# Side-chain swaps in a nanobody against a DUF3301 protein

The target is a bacterial DUF3301 domain-containing protein.

Target sequence: MSYSTLNLLLLLMLVAWFWRDSLKVREVAIRISRSSCQSHGVQFLDQTVALHRLGVRWLRSGPKLRRVYAFDYSLEGSGRRTGYLVMLGMHNVSLHMDIPQPPQPPAEPSEQQQD

Starting nanobody, numbered sequentially along the chain: QVQLQESGGGLVQAGGSLRLSCAASGRTFSINSMGWYRQAPGKEREFVATINSGGRTDYADSVKGRFTISRDNAKNTVYLQMNSLKPEDTAVYYCAANDLPFKNGVPRDEEMYDYWGQGTQVTVSS

In silico complex, binder last:
């Protein structure tokens, strides 16, 4: 068995691992997205959880895959919106949904303010 | 594909003012939110202020009323006007940006920001 064959087998094992890990993380992301939508009283739209961005974050414990998922939900009166969640390995480290808020407090006037 | 360059840091006496700038270059058409974070020695990086492309802002409680974030979309530049500076404001200030198209929200979580500048030192002497 040549070193080229060993290198190819190692590459295939890494690809298989990455594929399997990505499937597991996506399942976790779907569960988190659905739960967040339920908590906010919005309708989680189908299974549109999609990988928006993939990266690597270097931690003291080693490199971790960082995945940003987009998910869609329905907000009554506002239509379809997209939320985002960030997975670091299997752990959800952040989630944000664009839910409309009341008008801003007067302390931040929209027009007059630049410095 | 987006590069951020901070400027305007330096040494100032307590009670003084500084204005930080952060210019974005590259694929700037996709940028939505821009903001400022700071990290004091021995501390974790903390949120300071953020502004989205529509002009909505959010501030950390520790800086509200003293700092003002503003944005020039034509120049793809964000500014942080820091007034009434205190020694506890001493830190490296980082500019951050994201390309997530939120309509109303302005995320505070640093994990929502993918583009970061090199940082600029702000030192407030007493």
């Amino acid at each position: 068995m040549s070193y080229s064959t060993l290198n190819l087998l190692l590459l295939l094992m890494l690809v298989a691992w990455f594929w399997r890990d990505s499937l597991k993380v996506r399942e976790v992301a779907i569960r988190i997205s659905r739960s967040s939508c339920q908590s906010h009283g919005v309708q989680f739209l189908d299974q549109t959880v999609a990988l928006h961005r993939l990266g690597v974050r270097w931690l003291r414990s080693g490199p971790k895959l960082r995945r940003v998922y987009a998910f869609d939900y329905s907000l009554e009166g506002s239509g379809r919106r997209t939320g985002y969640l960030v997975m670091l390995g299997m752990h959800n480290v952040s989630l944000h949904m664009d839910i409309p808020q009341p008008p801003q407090p007067p302390a931040e006037p929209s027009e007059q303010q630049q410095d | 594909q987006v590069q951020l360059q901070e400027s305007g840091g330096g040494l100032v006496q307590a009670g003084g003012s500084l204005r930080l700038s952060c210019a974005a270059s590259g694929r700037t058409f996709s940028i939505n939110s821009m903001g400022w974070y700071r990290q004091a020695p021995g501390k974790e990086r903390e949120f300071v202020a953020t502004i989205n492309s529509g002009g909505r802002t959010d501030y950390a409680d520790s800086v509200k009323g003293r700092f003002t974030i503003s944005r020039d979309n034509a120049k793809n530049t964000v500014y942080l006007q820091m007034n009434s500076l205190k020694p506890e404001d001493t830190a490296v200030y980082y500019c951050a940006a994201n390309d997530l198209p939120f309509k109303n929200g302005v995320p505070r979580d640093e994990e929502m920001y993918d583009y970061w500048g090199q940082g600029t030192q702000v030192t407030v002497s007493s």

All the structures and binding effects here come from computation rather than measurement.

## Round 1: Leu100→Gln + Phe102→Met

Does Leu100→Gln + Phe102→Met disrupt the nanobody's association with the target? Yes, predicted association suffers.

Both swaps sit in the binder's CDR3 loop, where one makes a greasy side chain polar and the other trades a ring for a flexible chain. Neither this variant nor the start can be placed reliably on the target, so contacts offer no explanation. The start remains the baseline, the design that each new variant is built on and compared with.

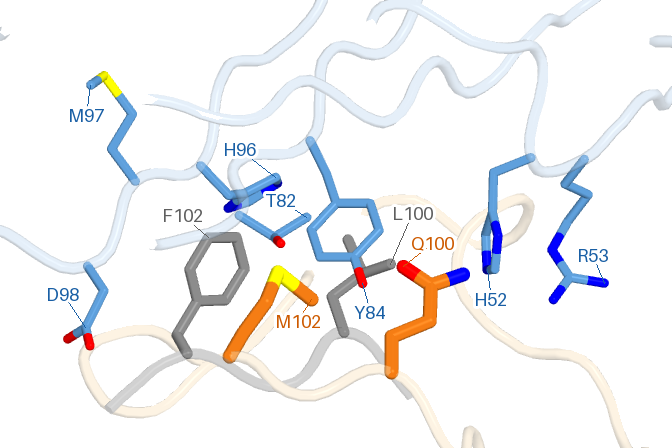
Leu100→Gln + Phe102→Met, with old side chains in gray, new ones in orange and target residues, including His52, Tyr84 and His96, in blue. Here and below, any dashes link polar atoms that lie close in one sampled model; the text follows the consensus of the predictions, so the two can differ.

## Round 2: Thr57→Leu

After Thr57→Leu, does the nanobody bind more or less avidly? More avidly, the prediction suggests.

The complex now has a credible arrangement, with CDR3 lying against the target's strands. Yet the new, more hydrophobic side chain sits in CDR2 and makes no consistent contact with the target, so the contacts don't explain the gain. Leu57 joins the baseline.

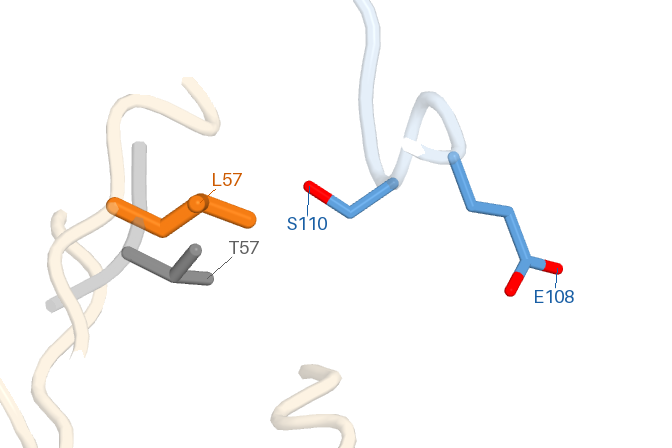
Thr57→Leu, shown with target Glu108 and Ser110.

## Round 3: Gly54→Asn + Asp99→Trp

Does Gly54→Asn + Asp99→Trp do anything to binding at all? Yes, it greatly weakens predicted binding.

In the baseline, Gly54 in CDR2 has no lasting target contact, while Asp99 in CDR3 forms a salt bridge with target Arg53. Tryptophan replaces that charge with a bulky ring, and the variant has no dependable placement. The lost bridge is the likelier cause, though the swaps are tested together. Both are dropped.

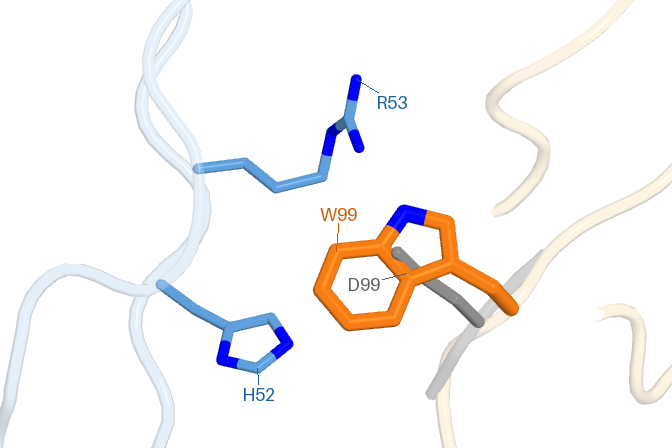
Asp99→Trp, shown with target His52 and Arg53.

## Round 4: Met112→Tyr

How does Met112→Tyr rate as a change to binding? Harmful, according to the prediction.

Met112 in CDR3 nestles among target Tyr84, Val86, Ser94, Leu95 and His96. With tyrosine there, the binding arrangement becomes uncertain. Flexible methionine probably molds itself to this strand surface in a way that a rigid ring cannot. Met112 stays.

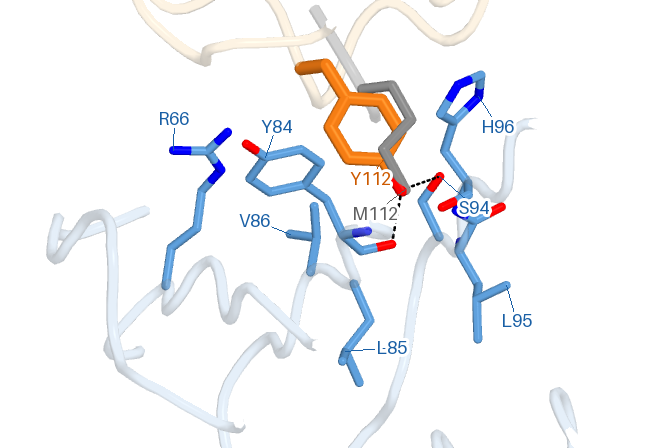
Met112→Tyr, with target residues including Tyr84, Val86, Leu95 and His96.

## Round 5: Leu100→Ile + Pro101→Leu

In which direction does Leu100→Ile + Pro101→Leu push binding? Downward, as computed.

The binder's Leu100 rests against target His52 and Tyr84, and Pro101 leans on the same tyrosine. The variant loses its well-defined position. Reshaping one side chain while removing proline's backbone restraint may unsettle this stretch of loop. Neither swap is kept.

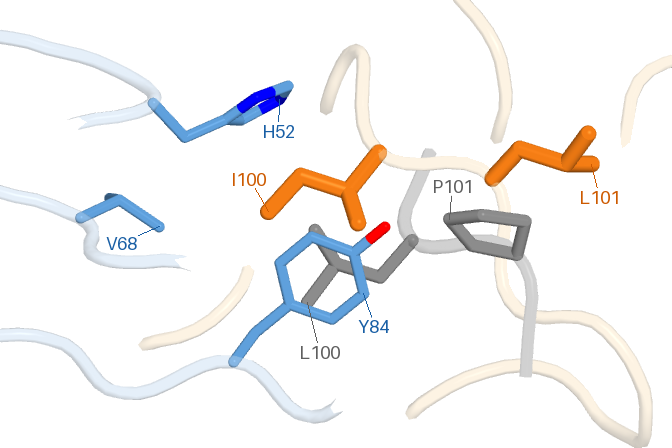
Leu100→Ile + Pro101→Leu, shown with target His52, Val68 and Tyr84.

## Round 6: Glu111→Ala

Does Glu111→Ala disrupt association with the target? Yes, the modelled association is weaker.

Glu111 in CDR3 forms salt bridges with target Arg57 and Arg66, makes a backbone hydrogen bond to Arg66, and touches Val93 and Ser94. Alanine has neither the reach nor the charge for those bridges, which plausibly explains why no convincing complex emerges. The baseline keeps glutamate.

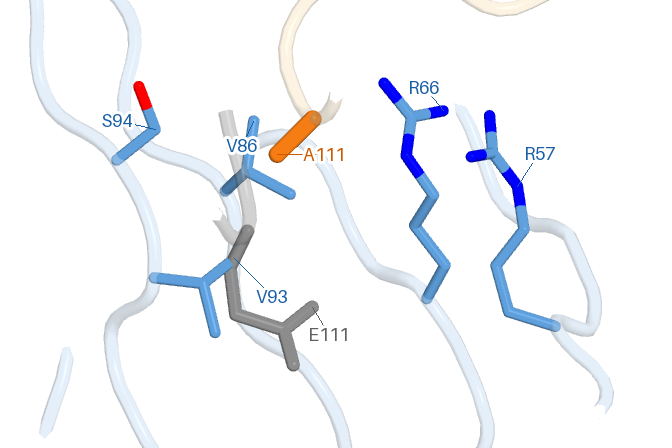
Glu111→Ala, with target residues including Arg57, Arg66, Val93 and Ser94.

## Round 7: Leu100→Ile

Does Leu100→Ile alone do anything to binding? Yes, it is predicted to weaken it.

Isoleucine still meets target Tyr84 but exchanges His52 for Val68, and the nanobody shifts. Elsewhere, binder Phe102 parts from target Asp98, Pro107 leaves target His96, and Glu111 loses its bridge to target Arg66. Isoleucine branches closer to the backbone than leucine does, and that small difference seems to ripple along the loop. Leucine stays.

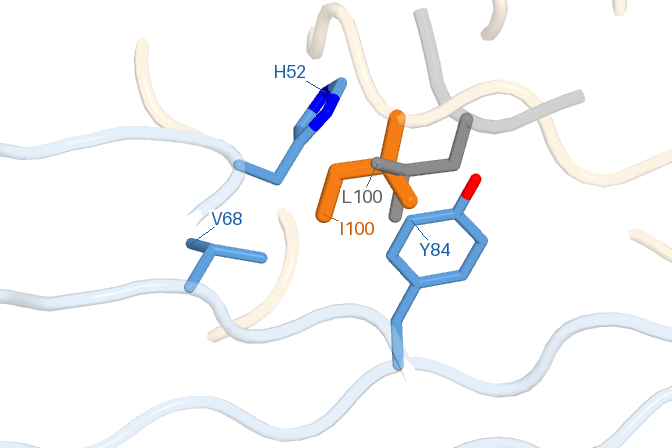
Leu100→Ile, shown with target His52, Val68 and Tyr84.

## Round 8: Gly54→Asn + Leu100→Phe

After Gly54→Asn + Leu100→Phe, does the nanobody bind more or less avidly? Apparently neither; predicted binding is about the same.

Asn54, like glycine, forms no persistent target contact. Phe100 keeps target His52 and Tyr84 and also reaches Val68, while binder Asn104 loses some close contact with target Asp98. The patch appears to have room for a ring, but the pair brings no net gain and the baseline stands.

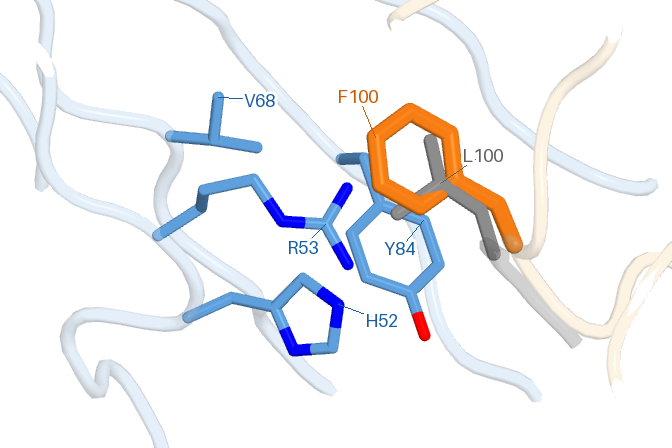
Leu100→Phe, shown with target His52, Arg53, Val68 and Tyr84.

## Round 9: Asn104→Ser

How does Asn104→Ser rate as a modification? Most likely neutral for predicted binding.

Asn104 in CDR3 hydrogen-bonds to target Asp98 and lies against both it and Pro100, in a target loop. Serine keeps a backbone hydrogen bond to Asp98 and the Pro100 contact, giving up the rest but adding a hydrogen bond to target Arg81. The trade seems roughly even, and the baseline keeps asparagine.

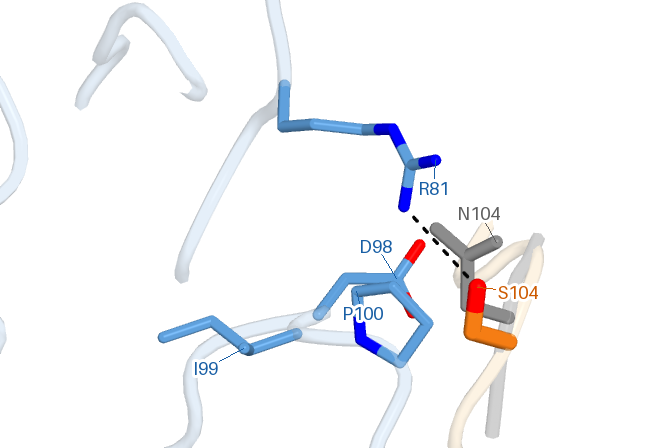
Asn104→Ser, shown with target Arg81, Asp98, Ile99 and Pro100.

## Round 10: Ser53→Asp + Asp109→Lys

Which way does Ser53→Asp + Asp109→Lys push binding? Sharply downward, in the prediction.

Ser53 in CDR2 has no regular partner on the target, whereas Asp109 in CDR3 hydrogen-bonds to target Ser94. After the swaps, the nanobody cannot be positioned with confidence. A long, positive lysine may both spoil that bond and sit poorly on an arginine-rich face, but Asp53 could share the blame. Both swaps are discarded.

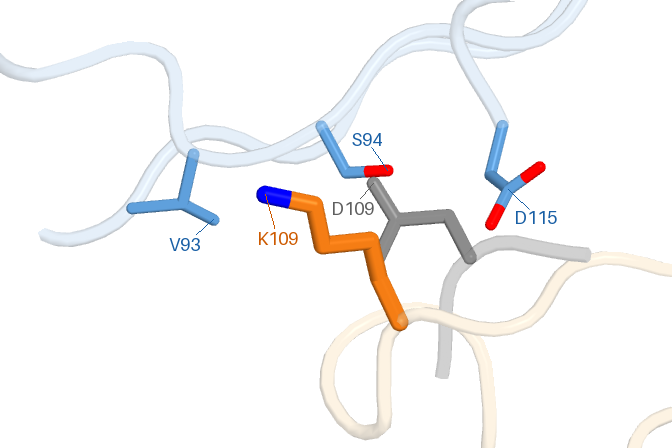
Asp109→Lys, with target residues including Val93 and Ser94.

## Round 11: Leu100→Val

Does Leu100→Val disrupt the association? Yes, it is expected to loosen it.

Where leucine spans target His52 and Tyr84, the shorter valine yields no trustworthy arrangement. Valine and isoleucine both branch at the first side-chain carbon and both fare worse, suggesting that this shape suits the site poorly. The baseline is unchanged.

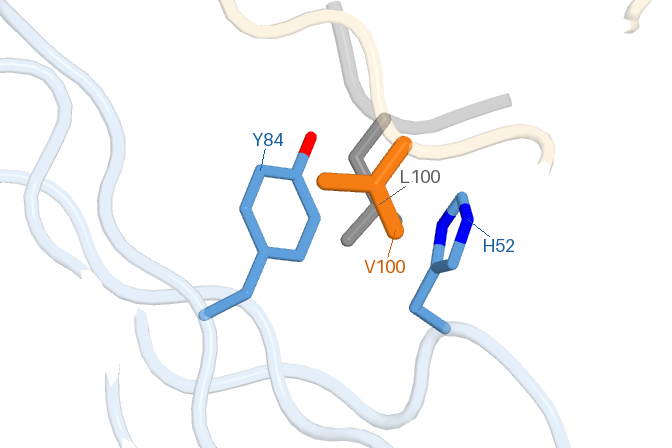
Leu100→Val, shown with target His52 and Tyr84.

## Round 12: Phe102→Thr + Gly105→Thr

After Phe102→Thr + Gly105→Thr, is binding more or less avid? Far more avid, by the prediction.

At binder position 102, threonine retains phenylalanine's contacts with target Tyr84 and Asp98 but loses His96. Further along CDR3, Gly105 offers only a backbone hydrogen bond to target Asp98. Thr105 keeps it, adds hydrogen bonds to target His96 and Asp98, and fits against Asp98, Ile99 and Pro100.

The new hydroxyl at 105 is an appealing explanation, but neither swap is tested alone. Both enter the baseline.

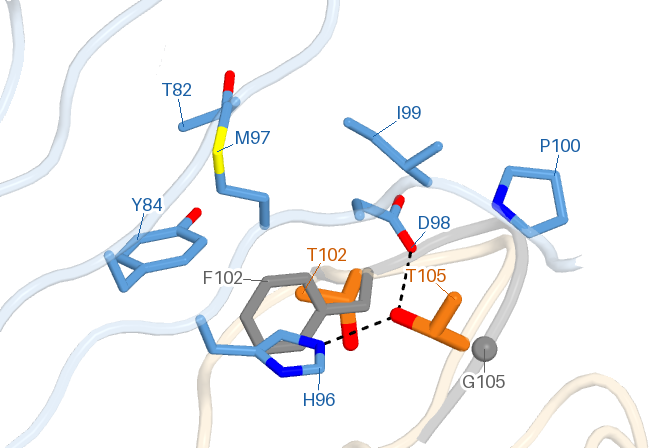
Phe102→Thr + Gly105→Thr, with target residues including Tyr84, His96, Asp98, Ile99 and Pro100.

## Round 13: Leu100→Phe + Asn104→Asp

Does Leu100→Phe + Asn104→Asp change binding at all? Yes, it strengthens predicted binding.

Phe100 again adds target Val68 to His52 and Tyr84. Asp104 turns asparagine's simple contact with target Arg81 into a salt bridge and keeps the backbone hydrogen bond to target Asp98. Binder Asp99 also gains a backbone hydrogen bond to target His52.

There are costs. Asp104 gives up asparagine's other hydrogen bond to target Asp98 and puts a like charge beside it, while binder Lys103 ends up near the positive target Arg81. Thr102 loses touch with target Tyr84, and Thr105 with target Ile99.

Since the pair containing Phe100 in round 8 is neutral, the salt bridge may be what matters, though the backgrounds differ. Both swaps are carried forward.

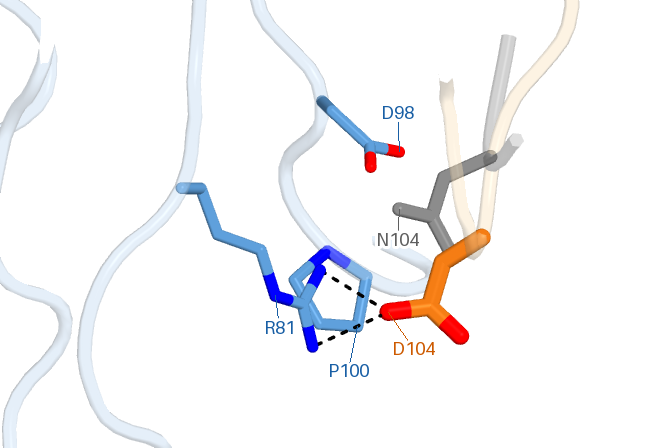
Asn104→Asp, shown with target Arg81, Asp98 and Pro100.

## Round 14: Pro107→His + Asp114→Trp

How does Pro107→His + Asp114→Trp rate? Very harmful to computed binding.

Both sites are in CDR3. His107 touches target His96, as proline does. Trp114 lies against target Arg53 and Val68, but cannot replace aspartate's salt bridges to Arg53 and Arg66. Binder Asp99 also loses its backbone bond to target His52, and Glu111 its contact with target Ser94. Bulk is probably a poor substitute for charge pairing here, although removing proline may contribute. Neither swap is kept.

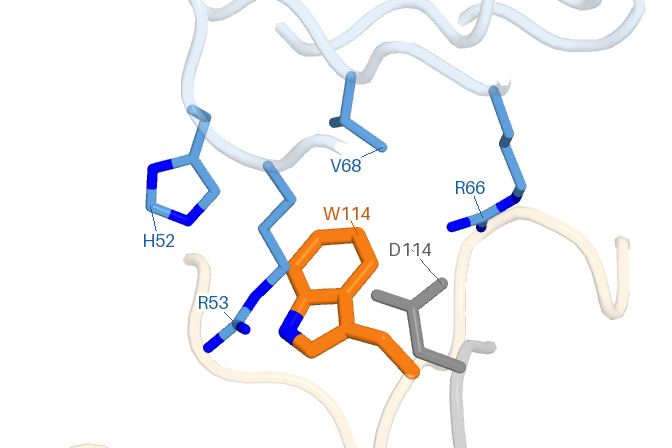
Asp114→Trp, shown with target His52, Arg53, Arg66 and Val68.

## Round 15: Thr105→Ser

In which direction does Thr105→Ser push binding? Nowhere much; the prediction stays put.

Serine preserves the hydrogen bonds to target His96 and Asp98, losing only threonine's snug fit against Asp98. That suggests the hydroxyl matters more than the methyl group. The baseline keeps threonine.

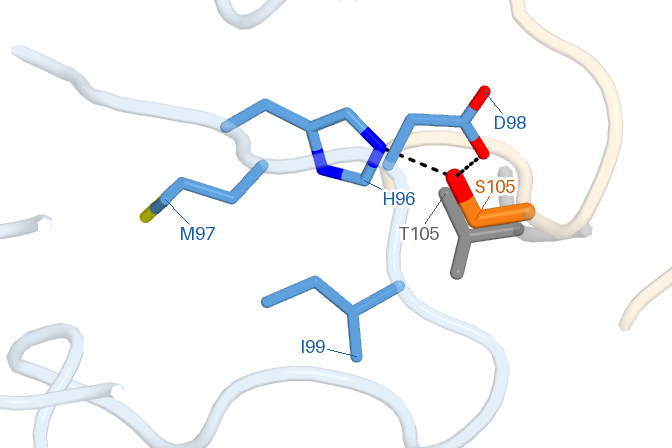
Thr105→Ser, shown with target His96, Met97, Asp98 and Ile99.

## What this target wants from a binder

The best design overall is the one from round 13, carrying Thr57→Leu + Leu100→Phe + Phe102→Thr + Asn104→Asp + Gly105→Thr. It ranks far above the start in predicted binding, and its interface is modelled with moderate confidence.

Final sequence: QVQLQESGGGLVQAGGSLRLSCAASGRTFSINSMGWYRQAPGKEREFVATINSGGRLDYADSVKGRFTISRDNAKNTVYLQMNSLKPEDTAVYYCAANDFPTKDTVPRDEEMYDYWGQGTQVTVSS

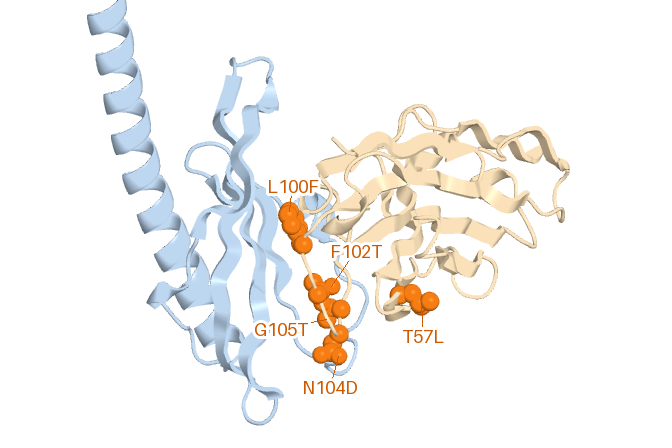
The whole final complex, with the target in pale blue, the binder in pale orange and side chains that differ from the start as orange spheres.

The predictions favor an interface carried by CDR3, with acidic side chains facing the target's arginines. Binder Asp99 pairs with target Arg53, Asp104 with Arg81, Glu111 with Arg57 and Arg66, and Asp114 with Arg53 and Arg66.

Around target Tyr84, they favor hydrophobic binder residues of particular shapes: leucine or phenylalanine at 100, proline at 101 and flexible methionine at 112. Polar contacts complete the site, with a small hydroxyl side chain at binder position 105 for target His96 and Asp98, and binder Asp109 for target Ser94. Leucine at binder position 57 is also favored, for reasons the contacts leave open.

The predictions argue against isoleucine or valine at 100, tyrosine at 112 and alanine at 111. They also disfavor replacing the aspartates at 99, 109 and 114 with bulky or positive side chains, though that evidence comes entirely from paired swaps.